# Reshaping a minibinder against a response regulator receiver domain

The binder covered a largely helical surface on the receiver domain of a two-component response regulator from Flavobacteriaceae. An isoleucine and a phenylalanine form a hydrophobic patch there, with acidic residues at one end and a glutamine and a lysine toward the other. All structures and binding effects below are computed predictions, and experiments might show something different.

Target sequence: MEPSFHLCIIDDDEIYRFTTIQSVKFLGKEHKSSVFSNGEDALAFITENLDKPAVLPDFIFLDIDMPIMDGFQFLEGYRPLVPKIGKSIEIYMVSSSVDPEDIERARAYPMVVDYISKPLDSDRLKTIMNAG

Starting binder sequence: MSPEERIELLNRLILKYFRLYVETGDARFRDLAADKLREIARAKGKSFPVEYIVEALEETRRQLMQ

Co-folded model of the target and the binder:
């Protein structure tokens, strides 16, 4: 059976990635998950698959604080790819940061749907998954 | 066993123990899952306080059970 959506989590926190995937599975929706520990690996994956929208995610949960390439650096590299992607990809920034500057900076990126403070609760997950 | 095969085994154990924790509420399964998650993180050069891991698993179960 083909999954109903593809969730990508870009976050170096193994605990958060595991718990988020379990929460999505418990909501009973068939899905594919892709995980990356930094922005560089995630950006490479997207760049390599620009011509294959079925391989690309429908949703991205993007952390800010990561090694190698952080979340804002990912968004800068992602921005020129947007017109080349043949599908709508919803990006949510999901971070433990409550810094107003991070929140305002995230809102300056039009491809970012929302900024969510960790933890990402099941009600918010349900709303996101049903809206897509 | 290669490092990649060990990570794969740990992931399967974590999934098994966490699902048992969700189903039964038995903290022994929570602690087993937390131990394996900590081991994976250490293999990737990350250190998390055990309290952080346990609290994350407890909160996730609470949200799933509502």

The binder had 66 residues and three helices, set around the target's Ile15 and Phe18. Each candidate carried one swap in the binder and was compared with the best design so far.

## 1. Ile53 to Phe

Swapping Ile53 to Phe in helix 3 was predicted to impair binding. Isoleucine had rested against target Ile15, whereas the candidate could not be placed reliably on the target. The ring may have been too bulky, and Ile53 stayed.

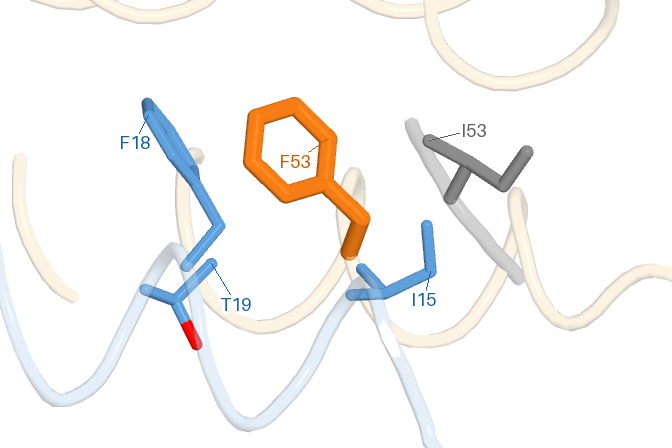
Ile53 to Phe is overlaid on the earlier design's pose near target Ile15, Phe18 and Thr19, with the old side chain gray, the new one orange and target residues blue. Each close-up shows one of several predicted models, with close polar atoms joined by dashes; the text counts only contacts that most of the models share.

## 2. Leu57 to Val

With Leu57 to Val, also in helix 3, the candidate ranked lower. Leucine had touched the ring of target Phe18, and no dependable binding arrangement emerged with valine. The shorter side chain perhaps could not reach as far, so leucine was retained.

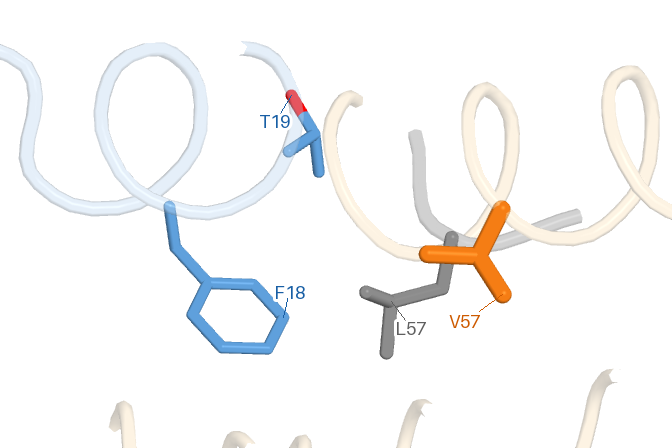
Leu57 to Val is overlaid on the earlier design's pose beside target Phe18 and Thr19.

## 3. Tyr52 to Leu

Predicted affinity decreased with Tyr52 to Leu. This helix 3 tyrosine had hydrogen-bonded to target Asp13 and lain against both Asp13 and Ile15. The candidate's placement was uncertain, possibly because leucine offers neither a ring nor a hydroxyl. The starting binder remained the best design so far.

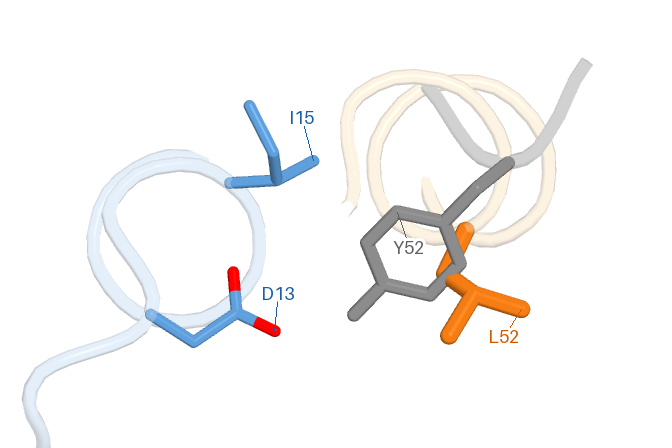
Tyr52 to Leu is overlaid on the earlier design's pose next to target Asp13 and Ile15.

## 4. Phe48 to Tyr

Phe48 to Tyr, in the loop between helices 2 and 3, was predicted to boost binding greatly. Phenylalanine had contacted target Asp13 and Ile15. Tyrosine sat against target Glu14 and Ile15 and hydrogen-bonded to the backbone of Asp12 and Glu14. Its added hydroxyl probably anchored the loop while the ring preserved hydrophobic contact. The swap was carried forward.

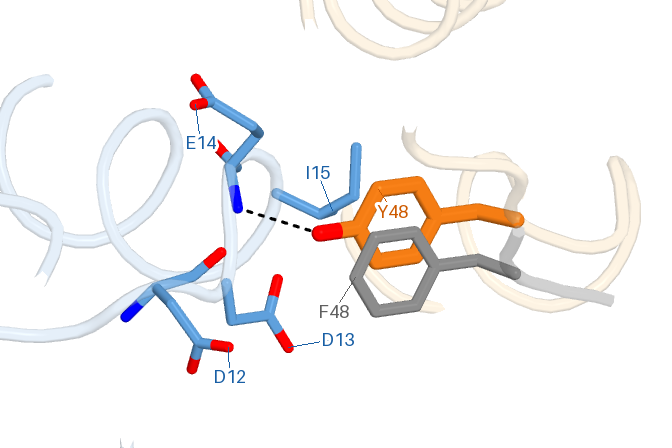
Phe48 to Tyr is shown with target Asp12, Asp13, Glu14 and Ile15.

## 5. Leu37 to Val

The candidate with Leu37 to Val ranked far lower. From helix 2, leucine had spanned target Ile15 and Phe18, while valine left the binder's position unresolved. Valine is shorter and less favorable in helices, and either property could have mattered. Leu37 stayed.

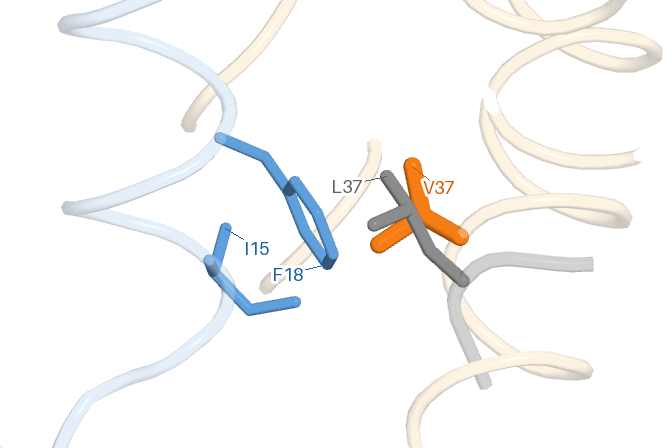
Leu37 to Val appears beside target Ile15 and Phe18.

## 6. Ile14 to Ala

Changing Ile14 to Ala in helix 1 was predicted to improve binding. Both side chains touched target Phe18, so the contacts alone did not explain the gain. A methyl group may have accommodated the target's ring more easily than a branched side chain. Ala14 joined Tyr48 in the best design so far.

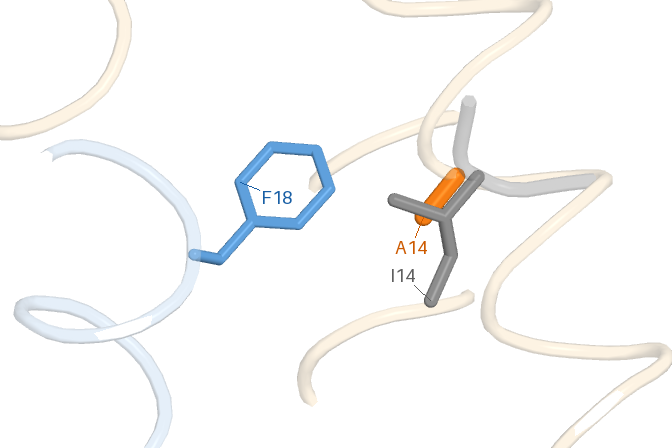
Ile14 to Ala is shown next to target Phe18.

## 7. Ile53 to Val

Ile53 to Val was predicted to be neutral. Valine maintained the contact with target Ile15, although binder Lys46 lost its salt bridge to target Asp12. A slightly smaller branched side chain apparently sufficed here, but the swap was not adopted.

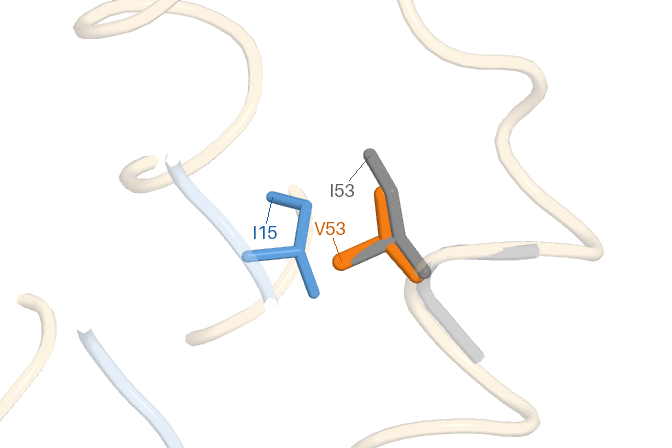
Ile53 to Val is drawn with target Ile15.

## 8. Leu57 to Ser

Predicted affinity decreased sharply with Leu57 to Ser. Leucine had met target Phe18, but the serine candidate yielded no trustworthy complex and was dropped. Together with the valine result, this suggested that the position needed a hydrophobic side chain long enough to reach the ring.

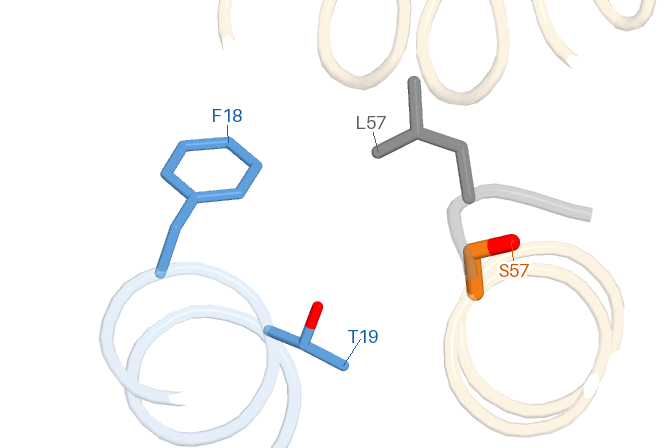
Leu57 to Ser appears with target Phe18 and Thr19.

## 9. Asn11 to Phe

In helix 1, Asn11 to Phe was predicted to diminish binding. Asparagine had only grazed target Phe18, and phenylalanine made fuller contact with it. That extra contact did not account for the decline, though a large ring might have crowded its neighbors. Asn11 was retained.

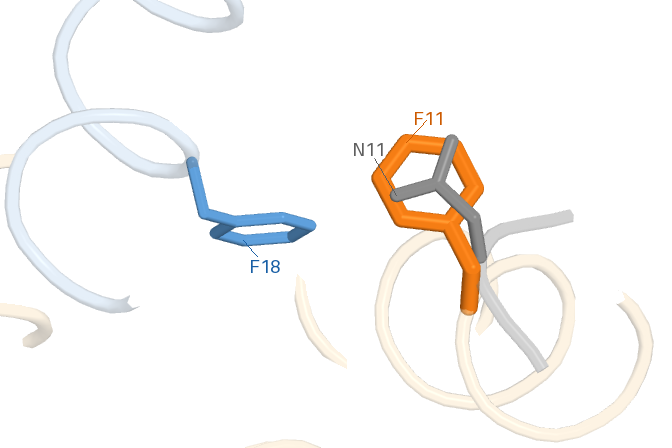
Asn11 to Phe is shown beside target Phe18.

## 10. Arg42 to Lys

Arg42 to Lys in helix 2 left the ranking about the same. Neither side chain engaged the target consistently, and both are positively charged, which may explain the tolerance. Elsewhere, binder Lys46 lost its salt bridge to target Asp12 and came near the similarly charged target Arg17. Arginine stayed.

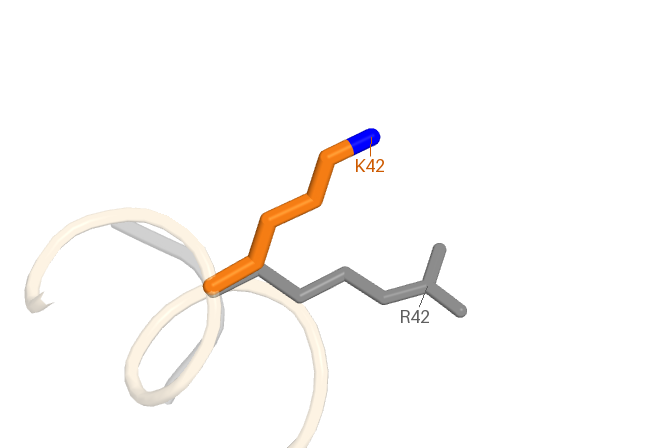
Arg42 to Lys is shown with no target residue close enough to draw.

## 11. Tyr52 to Asn

Swapping Tyr52 to Asn was predicted to be strongly deleterious. Tyrosine's hydrogen bond to target Asp13 and its packing against Asp13 and Ile15 disappeared, and asparagine made no lasting contact in return. Binder Tyr48 also lost its bond to the backbone of target Asp12. Given the leucine result, the site seemed to favor both reach and polarity, and Tyr52 was kept.

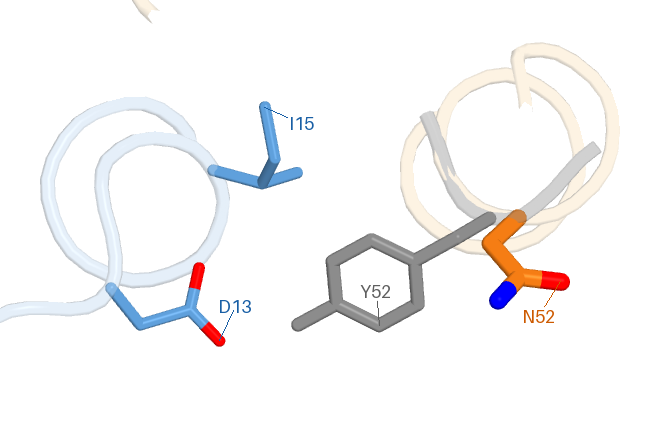
Tyr52 to Asn is drawn with target Asp13 and Ile15.

## 12. Ile53 to Ala

The Ile53 to Ala candidate ranked lower. Alanine scarcely reached target Ile15, and binder Tyr48 lost its packing against target Glu14 and its bonds to the target backbone. New contacts, from binder Ile40 and Ala41 to target Glu14 and from binder Gln63 to target Ser122, evidently did not compensate. Removing bulk may have shifted the interface, and Ile53 remained.

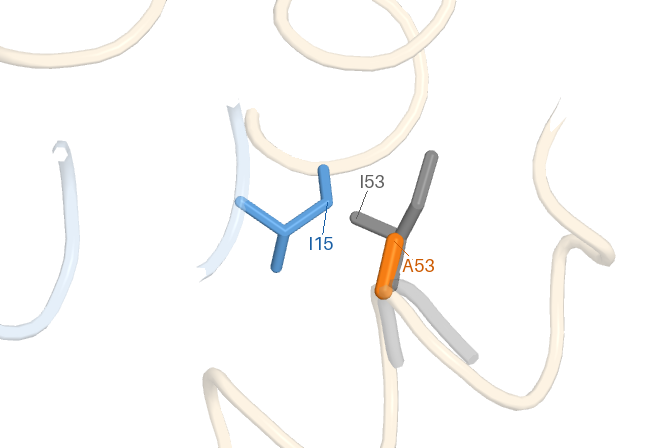
Ile53 to Ala appears next to target Ile15.

## 13. Leu15 to Glu

Predicted affinity increased with Leu15 to Glu in helix 1. Leucine had leaned on target Gln22. Glutamate kept that contact, hydrogen-bonded to the same residue, touched target Phe18 and formed a salt bridge with target Lys25. Binder Arg19 no longer sat near the like charge of that lysine, while binder Lys46 lost its salt bridge to target Asp12 and approached target Arg17.

This polar part of the target may simply have suited leucine poorly, so the gain could not be assigned to the new bonds alone. Glu15 was carried forward.

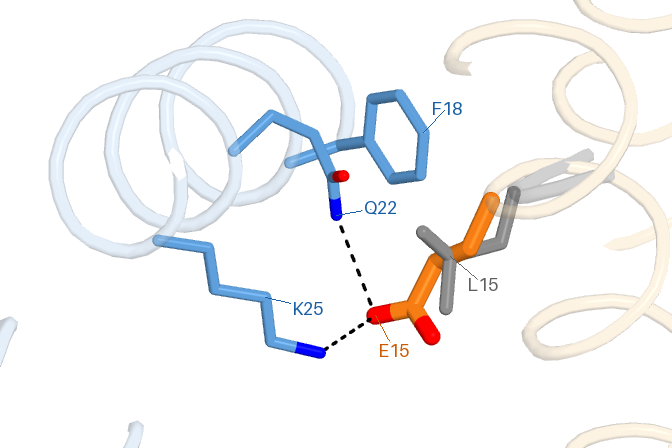
Leu15 to Glu is shown with target Phe18, Gln22 and Lys25.

## 14. Phe18 to Thr

Changing the binder's own Phe18 to Thr, in helix 1, was predicted to be neutral. Threonine still met target Phe18 and Gln22. Binder Leu64 gained contact with target Leu27, while binder Leu37, Leu57 and Thr60 parted from target Ile15, Phe18 and Thr19, respectively. The ring seemed dispensable despite these shifts, but the swap was not kept.

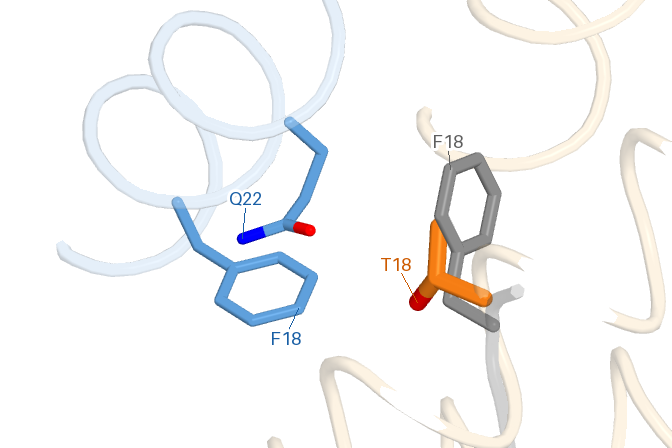
Binder Phe18 to Thr is drawn beside target Phe18 and Gln22.

## 15. Glu15 to Asp

With Glu15 to Asp, predicted affinity was essentially unchanged. The shorter acid gave up packing against target Phe18 and Gln22, yet preserved the hydrogen bond to Gln22 and the salt bridge to Lys25. That packing therefore appeared optional. Glu15 stayed.

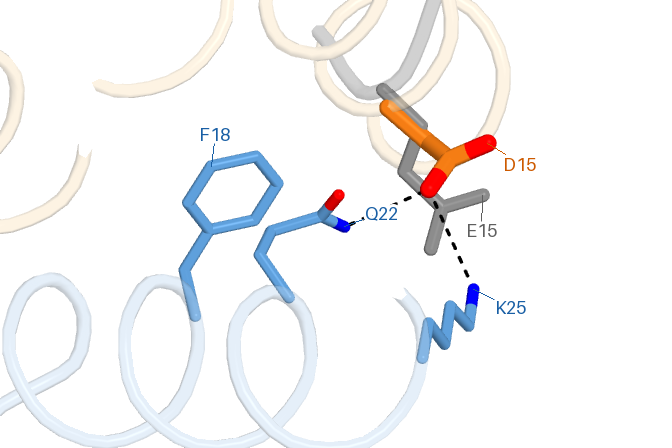
Glu15 to Asp appears with target Phe18, Gln22 and Lys25.

## 16. Glu15 to Pro

The candidate with Glu15 to Pro ranked about level with the best design so far. Proline rested against target Phe18 and Gln22 without glutamate's hydrogen bond or salt bridge. Binder Lys46 lost a salt bridge to target Glu14 but also moved away from target Arg17, and binder Gln63 lost a hydrogen bond to the backbone of target Ser122.

The contacts did not readily explain this tolerance, which suggested that pairing with target Lys25 was not essential. Glu15 was retained.

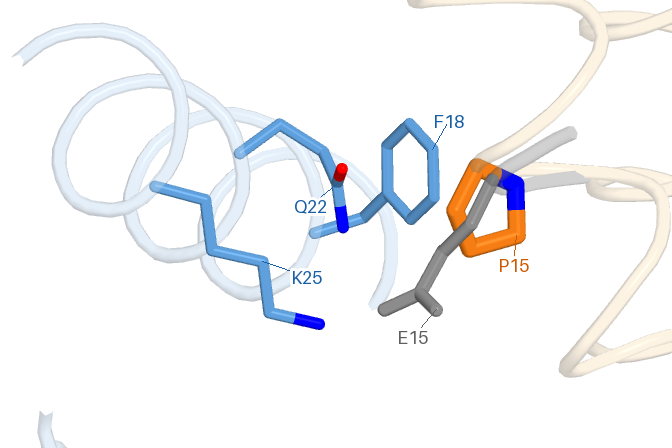
Glu15 to Pro is shown near target Phe18, Gln22 and Lys25.

## The resulting design and what the target favors

The best design overall came from candidate 13 and combined Phe48 to Tyr, Ile14 to Ala and Leu15 to Glu. It ranked far higher than the starting binder, and its interface was predicted with confidence.

Final binder sequence: MSPEERIELLNRLAEKYFRLYVETGDARFRDLAADKLREIARAKGKSYPVEYIVEALEETRRQLMQ

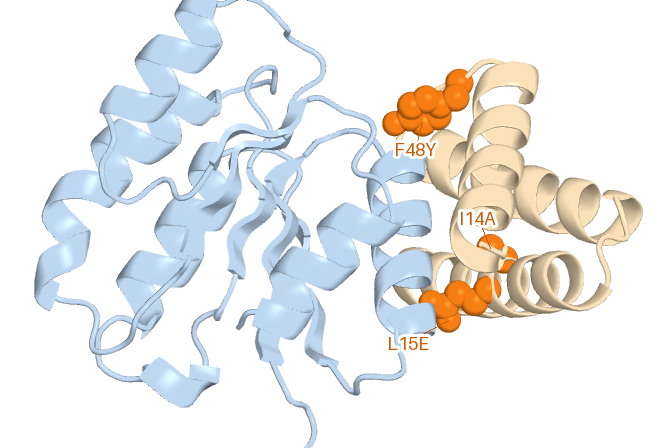
The whole final complex is shown with the target pale blue, the binder pale orange and the side chains that differ from the start as orange spheres.

Over the target's Ile15 and Phe18, the predictions favored hydrophobic side chains of closely matched size: leucine at binder positions 37 and 57, isoleucine or valine at 53, and a small alanine at 14. At the target's acidic end, they favored tyrosine at binder positions 48 and 52, where each combined packing with hydrogen bonding.

Near target Gln22 and Lys25, the preferences were looser. Glutamate ranked above leucine at binder position 15, with aspartate and proline about level with glutamate, and binder position 18 accepted threonine. Binder Lys44, Lys46, Thr60, Gln63 and Leu64 also met the target, but were never varied.

The predictions argued against shortening binder Leu37 or Leu57, replacing Tyr52 with leucine or asparagine, trimming position 53 to alanine, or placing phenylalanine at 11 or 53. On this surface, they favored a good fit over added hydrophobic bulk.